# A nanobody on the helical face of a ParB N-terminal domain

The starting nanobody sat against two helices and an adjoining loop of its target, a ParB N-terminal domain-containing protein from Rhodospirillales. All structures and binding effects described here came from prediction rather than measurement.

Target: MKTIDIAIEEIYVPVKSKKNADDARVEAAAEGYIETGKIIPVRVRHDGKRYVLVNGVNRLAALKALGEETITAFLVRAVQH

Starting nanobody: QVQLVESGGGLVQTGDSLRLSCAASGRTFSDYNMGWFRQAPGKERELVAAITSSGGITYYADFAKGRFTISRDNAKNMLYLRMSSLKPEDTAVYYCAAWDRGRFRLGPENFDYWGQGTQVTVSS

Backbone model:
Amino acid sequence: MKTIDIAIEEIYVPVKSKKNADDARVEAAAEGYIETGKIIPVRVRHDGKRYVLVNGVNRLAALKALGEETITAFLVRAVQH
Amino acid sequence: QVQLVESGGGLVQTGDSLRLSCAASGRTFSDYNMGWFRQAPGKERELVAAITSSGGITYYADFAKGRFTISRDNAKNMLYLRMSSLKPEDTAVYYCAAWDRGRFRLGPENFDYWGQGTQVTVSS
Repeated sequence: MKTIDIAIEEIYVPVKSKKNADDARVEAAAEGYIETGKIIPVRVRHDGKRYVLVNGVNRLAALKALGEETITAFLVRAVQH
Repeated sequence: QVQLVESGGGLVQTGDSLRLSCAASGRTFSDYNMGWFRQAPGKERELVAAITSSGGITYYADFAKGRFTISRDNAKNMLYLRMSSLKPEDTAVYYCAAWDRGRFRLGPENFDYWGQGTQVTVSS
């Protein structure tokens, strides 16, 4: 599956996803990234205006807290609409 | 530019706890990522722990996990290292270090400002 690099500021995080954020998981994702330089790509969709986060709120929060400007993502498609 | 002054080092026994402090002066402390490094005689300087400018993310070297806690107080311009269950292997000069705001990076070459160091000696 191909990945793309997206500016973190271009990713909208839905309110429901923000409620699922967990500080301990954010810290763990950050530690893994610091040690390996790698992170499991988040999943985003594009709604015609912007990228919308589908999965990976803790990983996104980790990279943002670490001062990263971009994040690697899988672009998922809306096939049921 | 920022100036860093460490304190709290000393001679302690195996099993003791010790709290190191680092007072920062100069430019705004809250703009800097911070870390503690240590250097034993004949060895290279090694990271102990690091903390982001906001305090939101901490990182520990394997030998420090479970025994050491890094923290910061941005209102007081202070960085701390609480060390517990100290071992003779922890004997070293401990340095407070800072680098400009940006990507969180752990190599000593990324730290722009260093304190003079404080000696910690752990006897058997």

Numbering is sequential along each chain. Mutated residues always belong to the binder, and their contact partners to the target.

In the binder's CDR2, Ile57 rested on Ala30, Ala65 and Leu66, Thr58 hydrogen-bonded to Glu27, and Tyr59 lay across Glu31, Ile34 and Glu35. In CDR3, Phe104 and Leu106 met Ile34, while Arg103 paired with Glu68. From the framework, Lys65 formed a salt bridge with Glu31, and Asp62 sat near the like-charged Glu35.

## CDR2 and CDR3 against the helices

The first candidate changed glycine 56, which grazed Glu27, to tyrosine, and leucine 106, on Ile34, to isoleucine. The pair improved predicted binding and became the current lead. Tyr56 hydrogen-bonded to Asp23 and covered Val26 and Ala65, while Ile106 stayed on Ile34. The added surface was the likelier source of the gain, though neither mutation was tested alone.

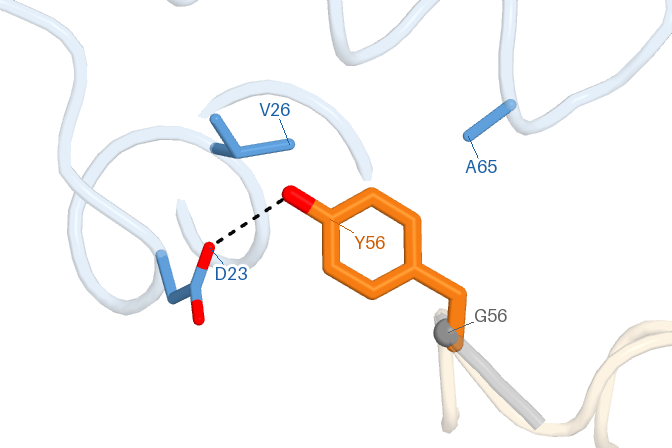
Glycine 56 to tyrosine near Asp23, Val26 and Ala65, with the old side chain gray, the new one orange and target residues blue. Dashes in these pictures mark polar contacts in a single prediction; the text goes by what most predictions agree on, which may be fewer bonds.

Next came isoleucine 57 to valine, tyrosine 59 to arginine, glycine 102 to alanine and arginine 105 to lysine. Ile57 and Tyr59 lay on the helices, the tyrosine now hydrogen-bonding to Glu35; Gly102 brushed Leu66 and Gly67, and Arg105 paired with Glu68. The prediction was a large loss of affinity. No reliable binding arrangement emerged, possibly because packing was disturbed at two CDR2 positions at once.

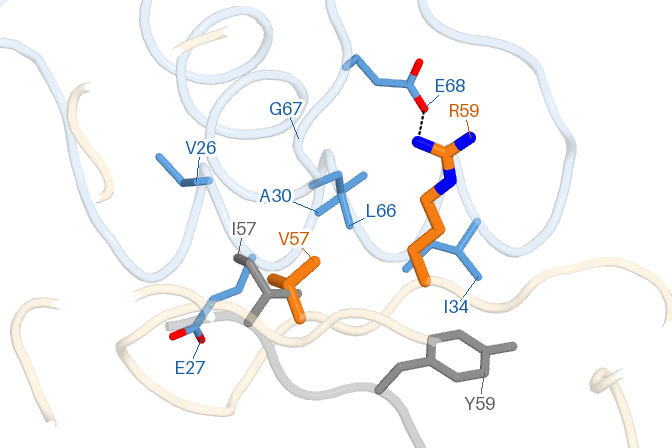
Isoleucine 57 to valine and tyrosine 59 to arginine, with target residues including Ala30, Ile34 and Leu66.

Threonine 58 to valine and arginine 105 to histidine altered the partners of Glu27 and Glu68. Under these mutations, modelled binding was much worse, and the nanobody could not be placed with confidence. Valine lacks a hydroxyl and histidine is short and mostly neutral, so both polar links were probably at risk.

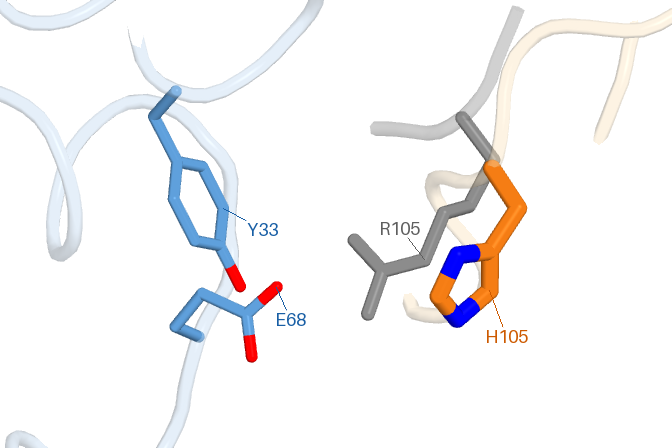
Arginine 105 to histidine, laid onto the lead's pose, near Tyr33 and Glu68.

Tyrosine 59 to asparagine replaced the ring over Glu31, Ile34 and Glu35, and glycine 102 to threonine added bulk near Leu66 and Gly67. This variant was predicted to be a far poorer binder than the current lead. Its position was uncertain, but a small amide would be unlikely to cover Ile34 as the ring had.

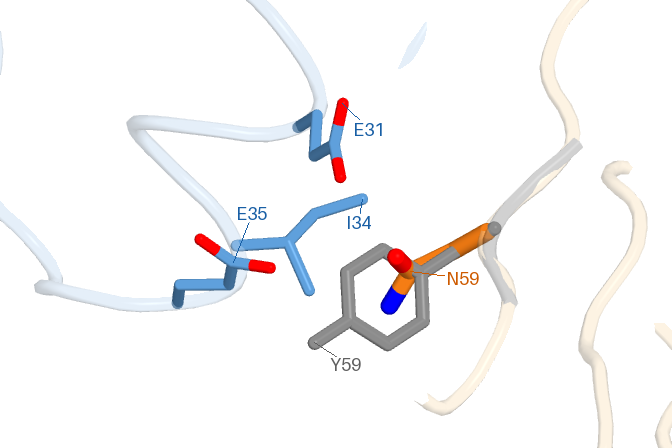
Tyrosine 59 to asparagine, laid onto the lead's pose, beside Glu31, Ile34 and Glu35.

## The nonpolar patch around Ile34 and Leu66

Tyrosine 56, on Asp23, Val26 and Ala65, went to arginine, while isoleucine 106, on Ile34, went to phenylalanine. Adding these mutations was expected to make binding much weaker. No dependable complex was obtained. Arginine could in principle pair with Asp23 but may cover the nonpolar residues poorly, and phenylalanine may have crowded Ile34.

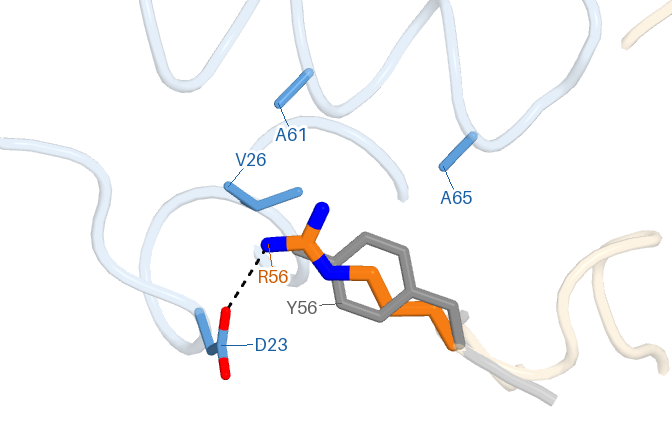
Tyrosine 56 to arginine, with Asp23, Val26, Ala61 and Ala65.

Another candidate combined threonine 52 to valine, threonine 58 to histidine, tyrosine 59 to phenylalanine and phenylalanine 104 to isoleucine. Thr52 skimmed Ala65 and Leu66, Thr58 and Tyr59 hydrogen-bonded to Glu27 and Glu35, and Phe104 covered Ile34 and Leu66. The binder was expected to hold far less tightly, and its placement was unresolved. Losing hydroxyls along with an aromatic ring offered a plausible explanation.

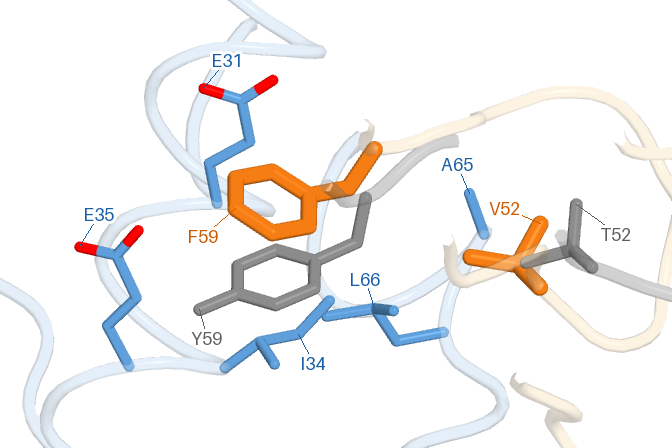
Tyrosine 59 to phenylalanine and threonine 52 to valine, with Glu31, Ile34, Glu35, Ala65 and Leu66.

Tyrosine 56 to leucine and isoleucine 57 to histidine changed the neighbors covering Val26, Ala30, Ala65 and Leu66. Together they sharply weakened predicted binding, leaving no trustworthy arrangement. Leucine cannot hydrogen-bond to Asp23 through its side chain, and polar histidine probably suited the hydrocarbon surface badly.

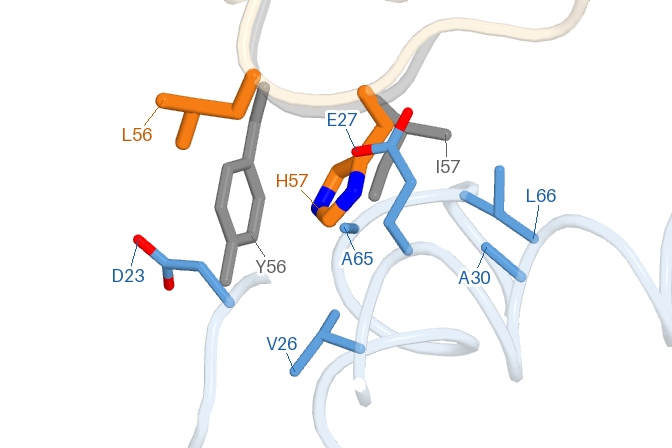
Isoleucine 57 to histidine and tyrosine 56 to leucine, laid onto the lead's pose, near Asp23, Val26, Ala30, Ala65 and Leu66.

Returning tyrosine 56 to glycine and isoleucine 106 to leucine was coupled with isoleucine 57 to tyrosine and phenylalanine 104 to tryptophan. All four had packed on the helices, the latter two sharing Leu66. The computed outcome was a steep loss of affinity, without a settled pose. Because the starting design had accommodated Gly56 and Leu106, the enlarged side chains were the likelier obstacle.

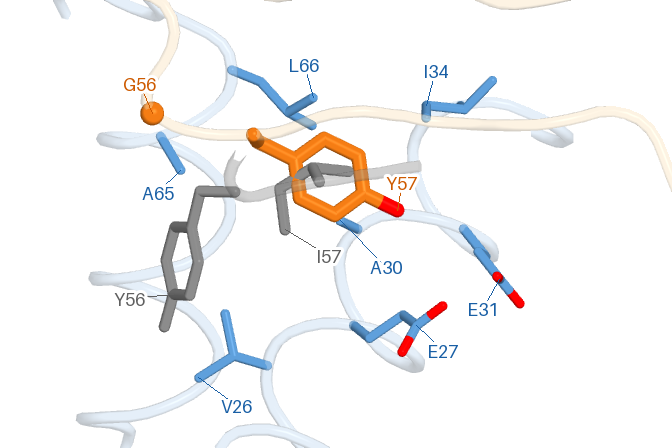
Isoleucine 57 to tyrosine and tyrosine 56 to glycine, with target residues including Val26, Ala30, Ala65 and Leu66.

Isoleucine 57 to valine trimmed the residue on Ala30, Ala65 and Leu66, and arginine 103 to lysine changed one that now only grazed Leu66, Gly67 and Glu68. Predicted binding was much worse, with no convincing placement. Valine may have underfilled the patch, but the contacts did not explain so large an effect from such conservative mutations.

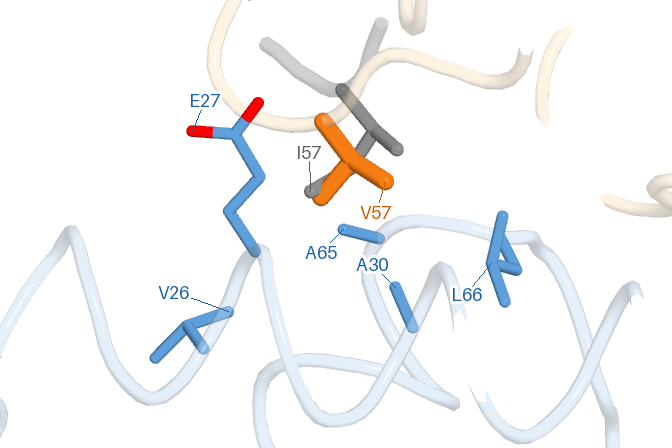
Isoleucine 57 to valine, with Val26, Glu27, Ala30, Ala65 and Leu66.

## The CDR3 loop and the acidic rim

Aspartate 100, without a steady partner, went to threonine, and glycine 102, brushing Leu66 and Gly67, went to lysine. This variant was modelled as a better binder than the current lead and replaced it. Neither residue gained contacts, but the binder's Asp62 no longer sat close to the target's Glu35. That relief, and a more positive loop near an acidic surface, may have helped.

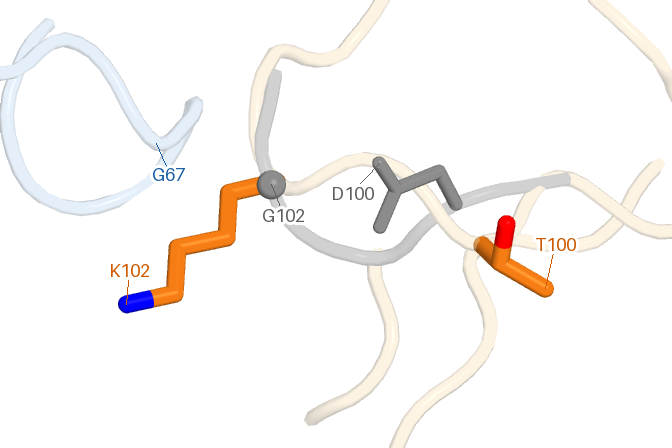
Glycine 102 to lysine and aspartate 100 to threonine, with Gly67.

Tyrosine 56 to phenylalanine and arginine 105 to threonine altered the partners of Asp23 and Glu68. These mutations were expected to make binding weaker. Phe56 still packed on Asp23, Val26 and Ala65 but made no hydrogen bond, and Thr105 had no steady partner. Thr58 also lost its bonds to Glu27. A new hydrogen bond from Arg103 to the target's Tyr33 apparently did not offset the polar losses.

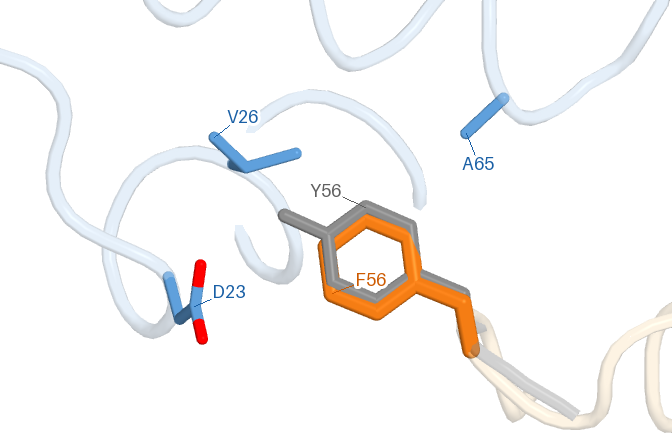
Tyrosine 56 to phenylalanine, with Asp23, Val26 and Ala65.

Four CDR3 residues lacking steady target contacts changed together: tryptophan 99 to serine, arginine 101 to asparagine, proline 108 to alanine and phenylalanine 111 to tyrosine. With them, the binder was expected to bind more tightly, and this became the current lead. None gained a steady partner, and Thr58 lost its backbone bond to Glu27. The contacts did not explain the gain; an altered loop shape was one possibility.

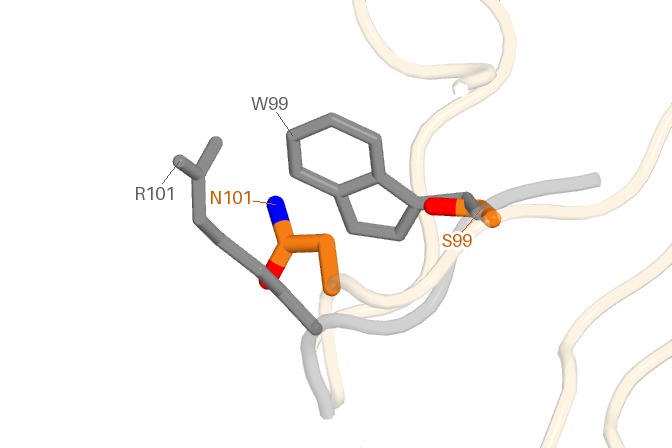
Tryptophan 99 to serine and arginine 101 to asparagine, with no target residue close enough to be drawn.

## The contacts at Asp23, Glu35 and Glu68

Serine 54 to threonine, tyrosine 56 to leucine, threonine 58 to alanine and lysine 102 to arginine followed. Only Tyr56 had firm contacts, with Asp23, Val26 and Ala65; Lys102 merely skirted Leu66 and Gly67. The set greatly weakened predicted binding and gave no credible pose. Loss of the tyrosine was the natural suspect, though it was not isolated.

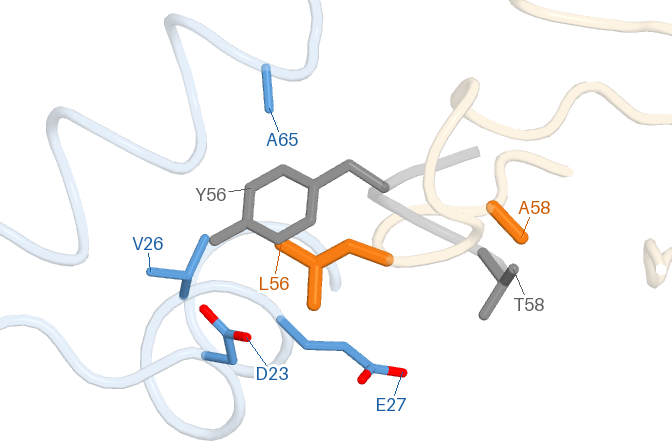
Tyrosine 56 to leucine and threonine 58 to alanine, with Asp23, Val26, Glu27 and Ala65.

Tyrosine 59 to leucine and isoleucine 106 to leucine changed two residues on Ile34, the tyrosine also reaching Glu31 and Glu35. A loss of affinity was predicted. Both leucines met Ile34, and Leu59 kept Glu31 but lost Glu35. Ile57 also slipped off Leu66, and Phe104 off Ile34, suggesting that the nonpolar cluster had loosened.

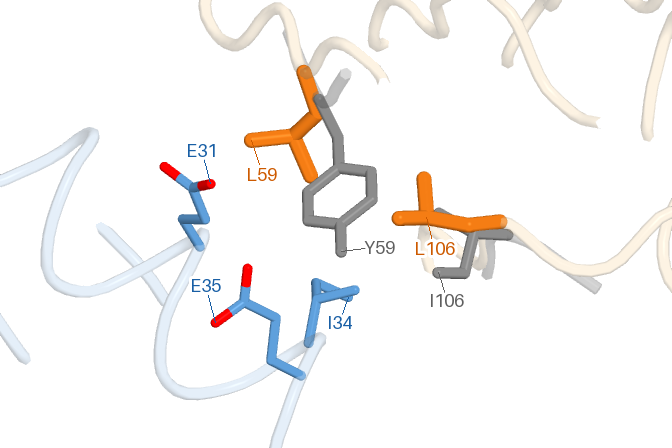
Tyrosine 59 to leucine and isoleucine 106 to leucine, with Glu31, Ile34 and Glu35.

Tyrosine 56 to asparagine came with arginine 103 to histidine, phenylalanine 104 to isoleucine and arginine 105 to alanine. The tyrosine had bonded to Asp23, the phenylalanine had covered Ile34 and Leu66, and both arginines had met Glu68. Computed binding was far worse, and the complex was poorly defined. Two rings and two positive charges had gone, any of which could have mattered.

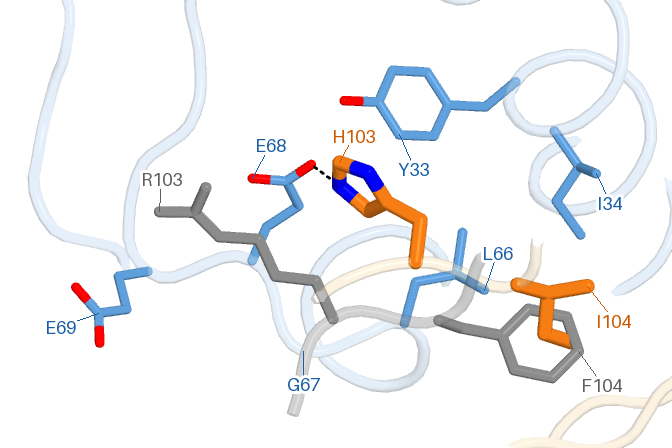
Arginine 103 to histidine and phenylalanine 104 to isoleucine, with target residues including Ile34, Leu66 and Glu68.

Threonine 52 to isoleucine, tyrosine 56 to phenylalanine, arginine 103 to tyrosine and isoleucine 106 to leucine affected a light touch on Ala65 and Leu66 and contacts with Asp23, Glu68 and Ile34, respectively. This variant was predicted to bind far more poorly than the current lead and had no assured placement. Phe56 and Leu106 had each appeared in well-defined complexes, which pointed to positions 52 and 103 or to cumulative losses.

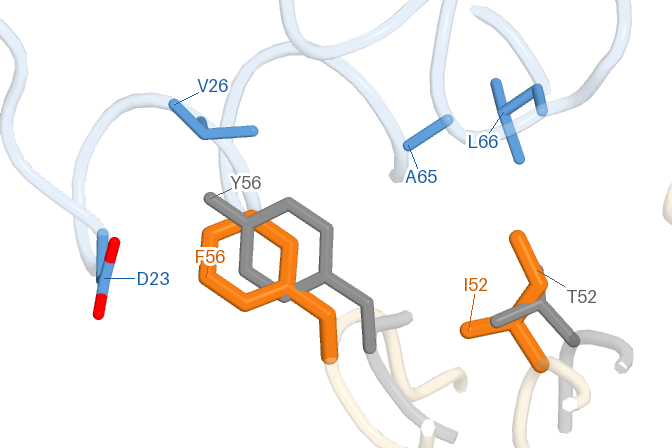
Tyrosine 56 to phenylalanine and threonine 52 to isoleucine, with Asp23, Val26, Ala65 and Leu66.

## What the target asks of a binder

The best design was the twelfth candidate, carrying Tyr56, Ser99, Thr100, Asn101, Lys102, Ile106, Ala108 and Tyr111. It had a confidently modelled interface and was predicted to bind far better than the start.

Best design: QVQLVESGGGLVQTGDSLRLSCAASGRTFSDYNMGWFRQAPGKERELVAAITSSGYITYYADFAKGRFTISRDNAKNMLYLRMSSLKPEDTAVYYCAASTNKRFRIGAENYDYWGQGTQVTVSS

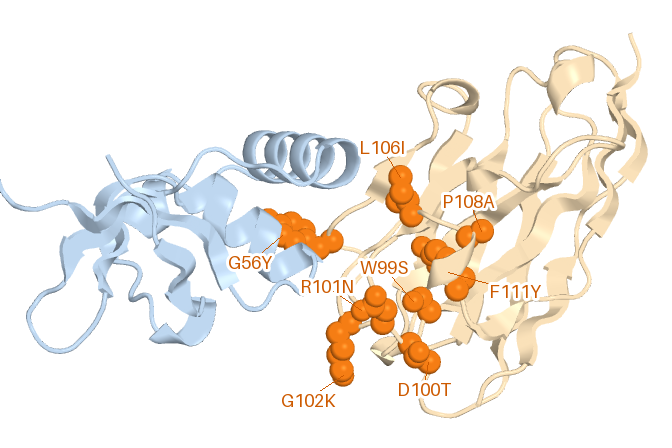
The final complex, with the target pale blue, the binder pale orange and side chains that differ from the start as orange spheres.

The predictions favored a closely fitted nonpolar center, with the binder's Ile57 on Ala30, Ala65 and Leu66, Phe104 on Ile34 and Leu66, and Ile106 on Ile34. Phe104 also made a backbone hydrogen bond to Leu66. On either side they favored tyrosines at 56 and 59, whose rings covered the helices while they hydrogen-bonded to Asp23 and Glu35. The acidic rim suited positive side chains, with Lys65 pairing with Glu31, and Arg103 and Arg105 meeting Glu68. Thr58's bonds to Glu27 appeared dispensable.

The predictions argued against resizing positions 57 and 104, replacing either tyrosine, or removing positive charge near Glu68, although these mutations were only tested in combination. The more promising room for change lay in the CDR3 positions with little or no target contact.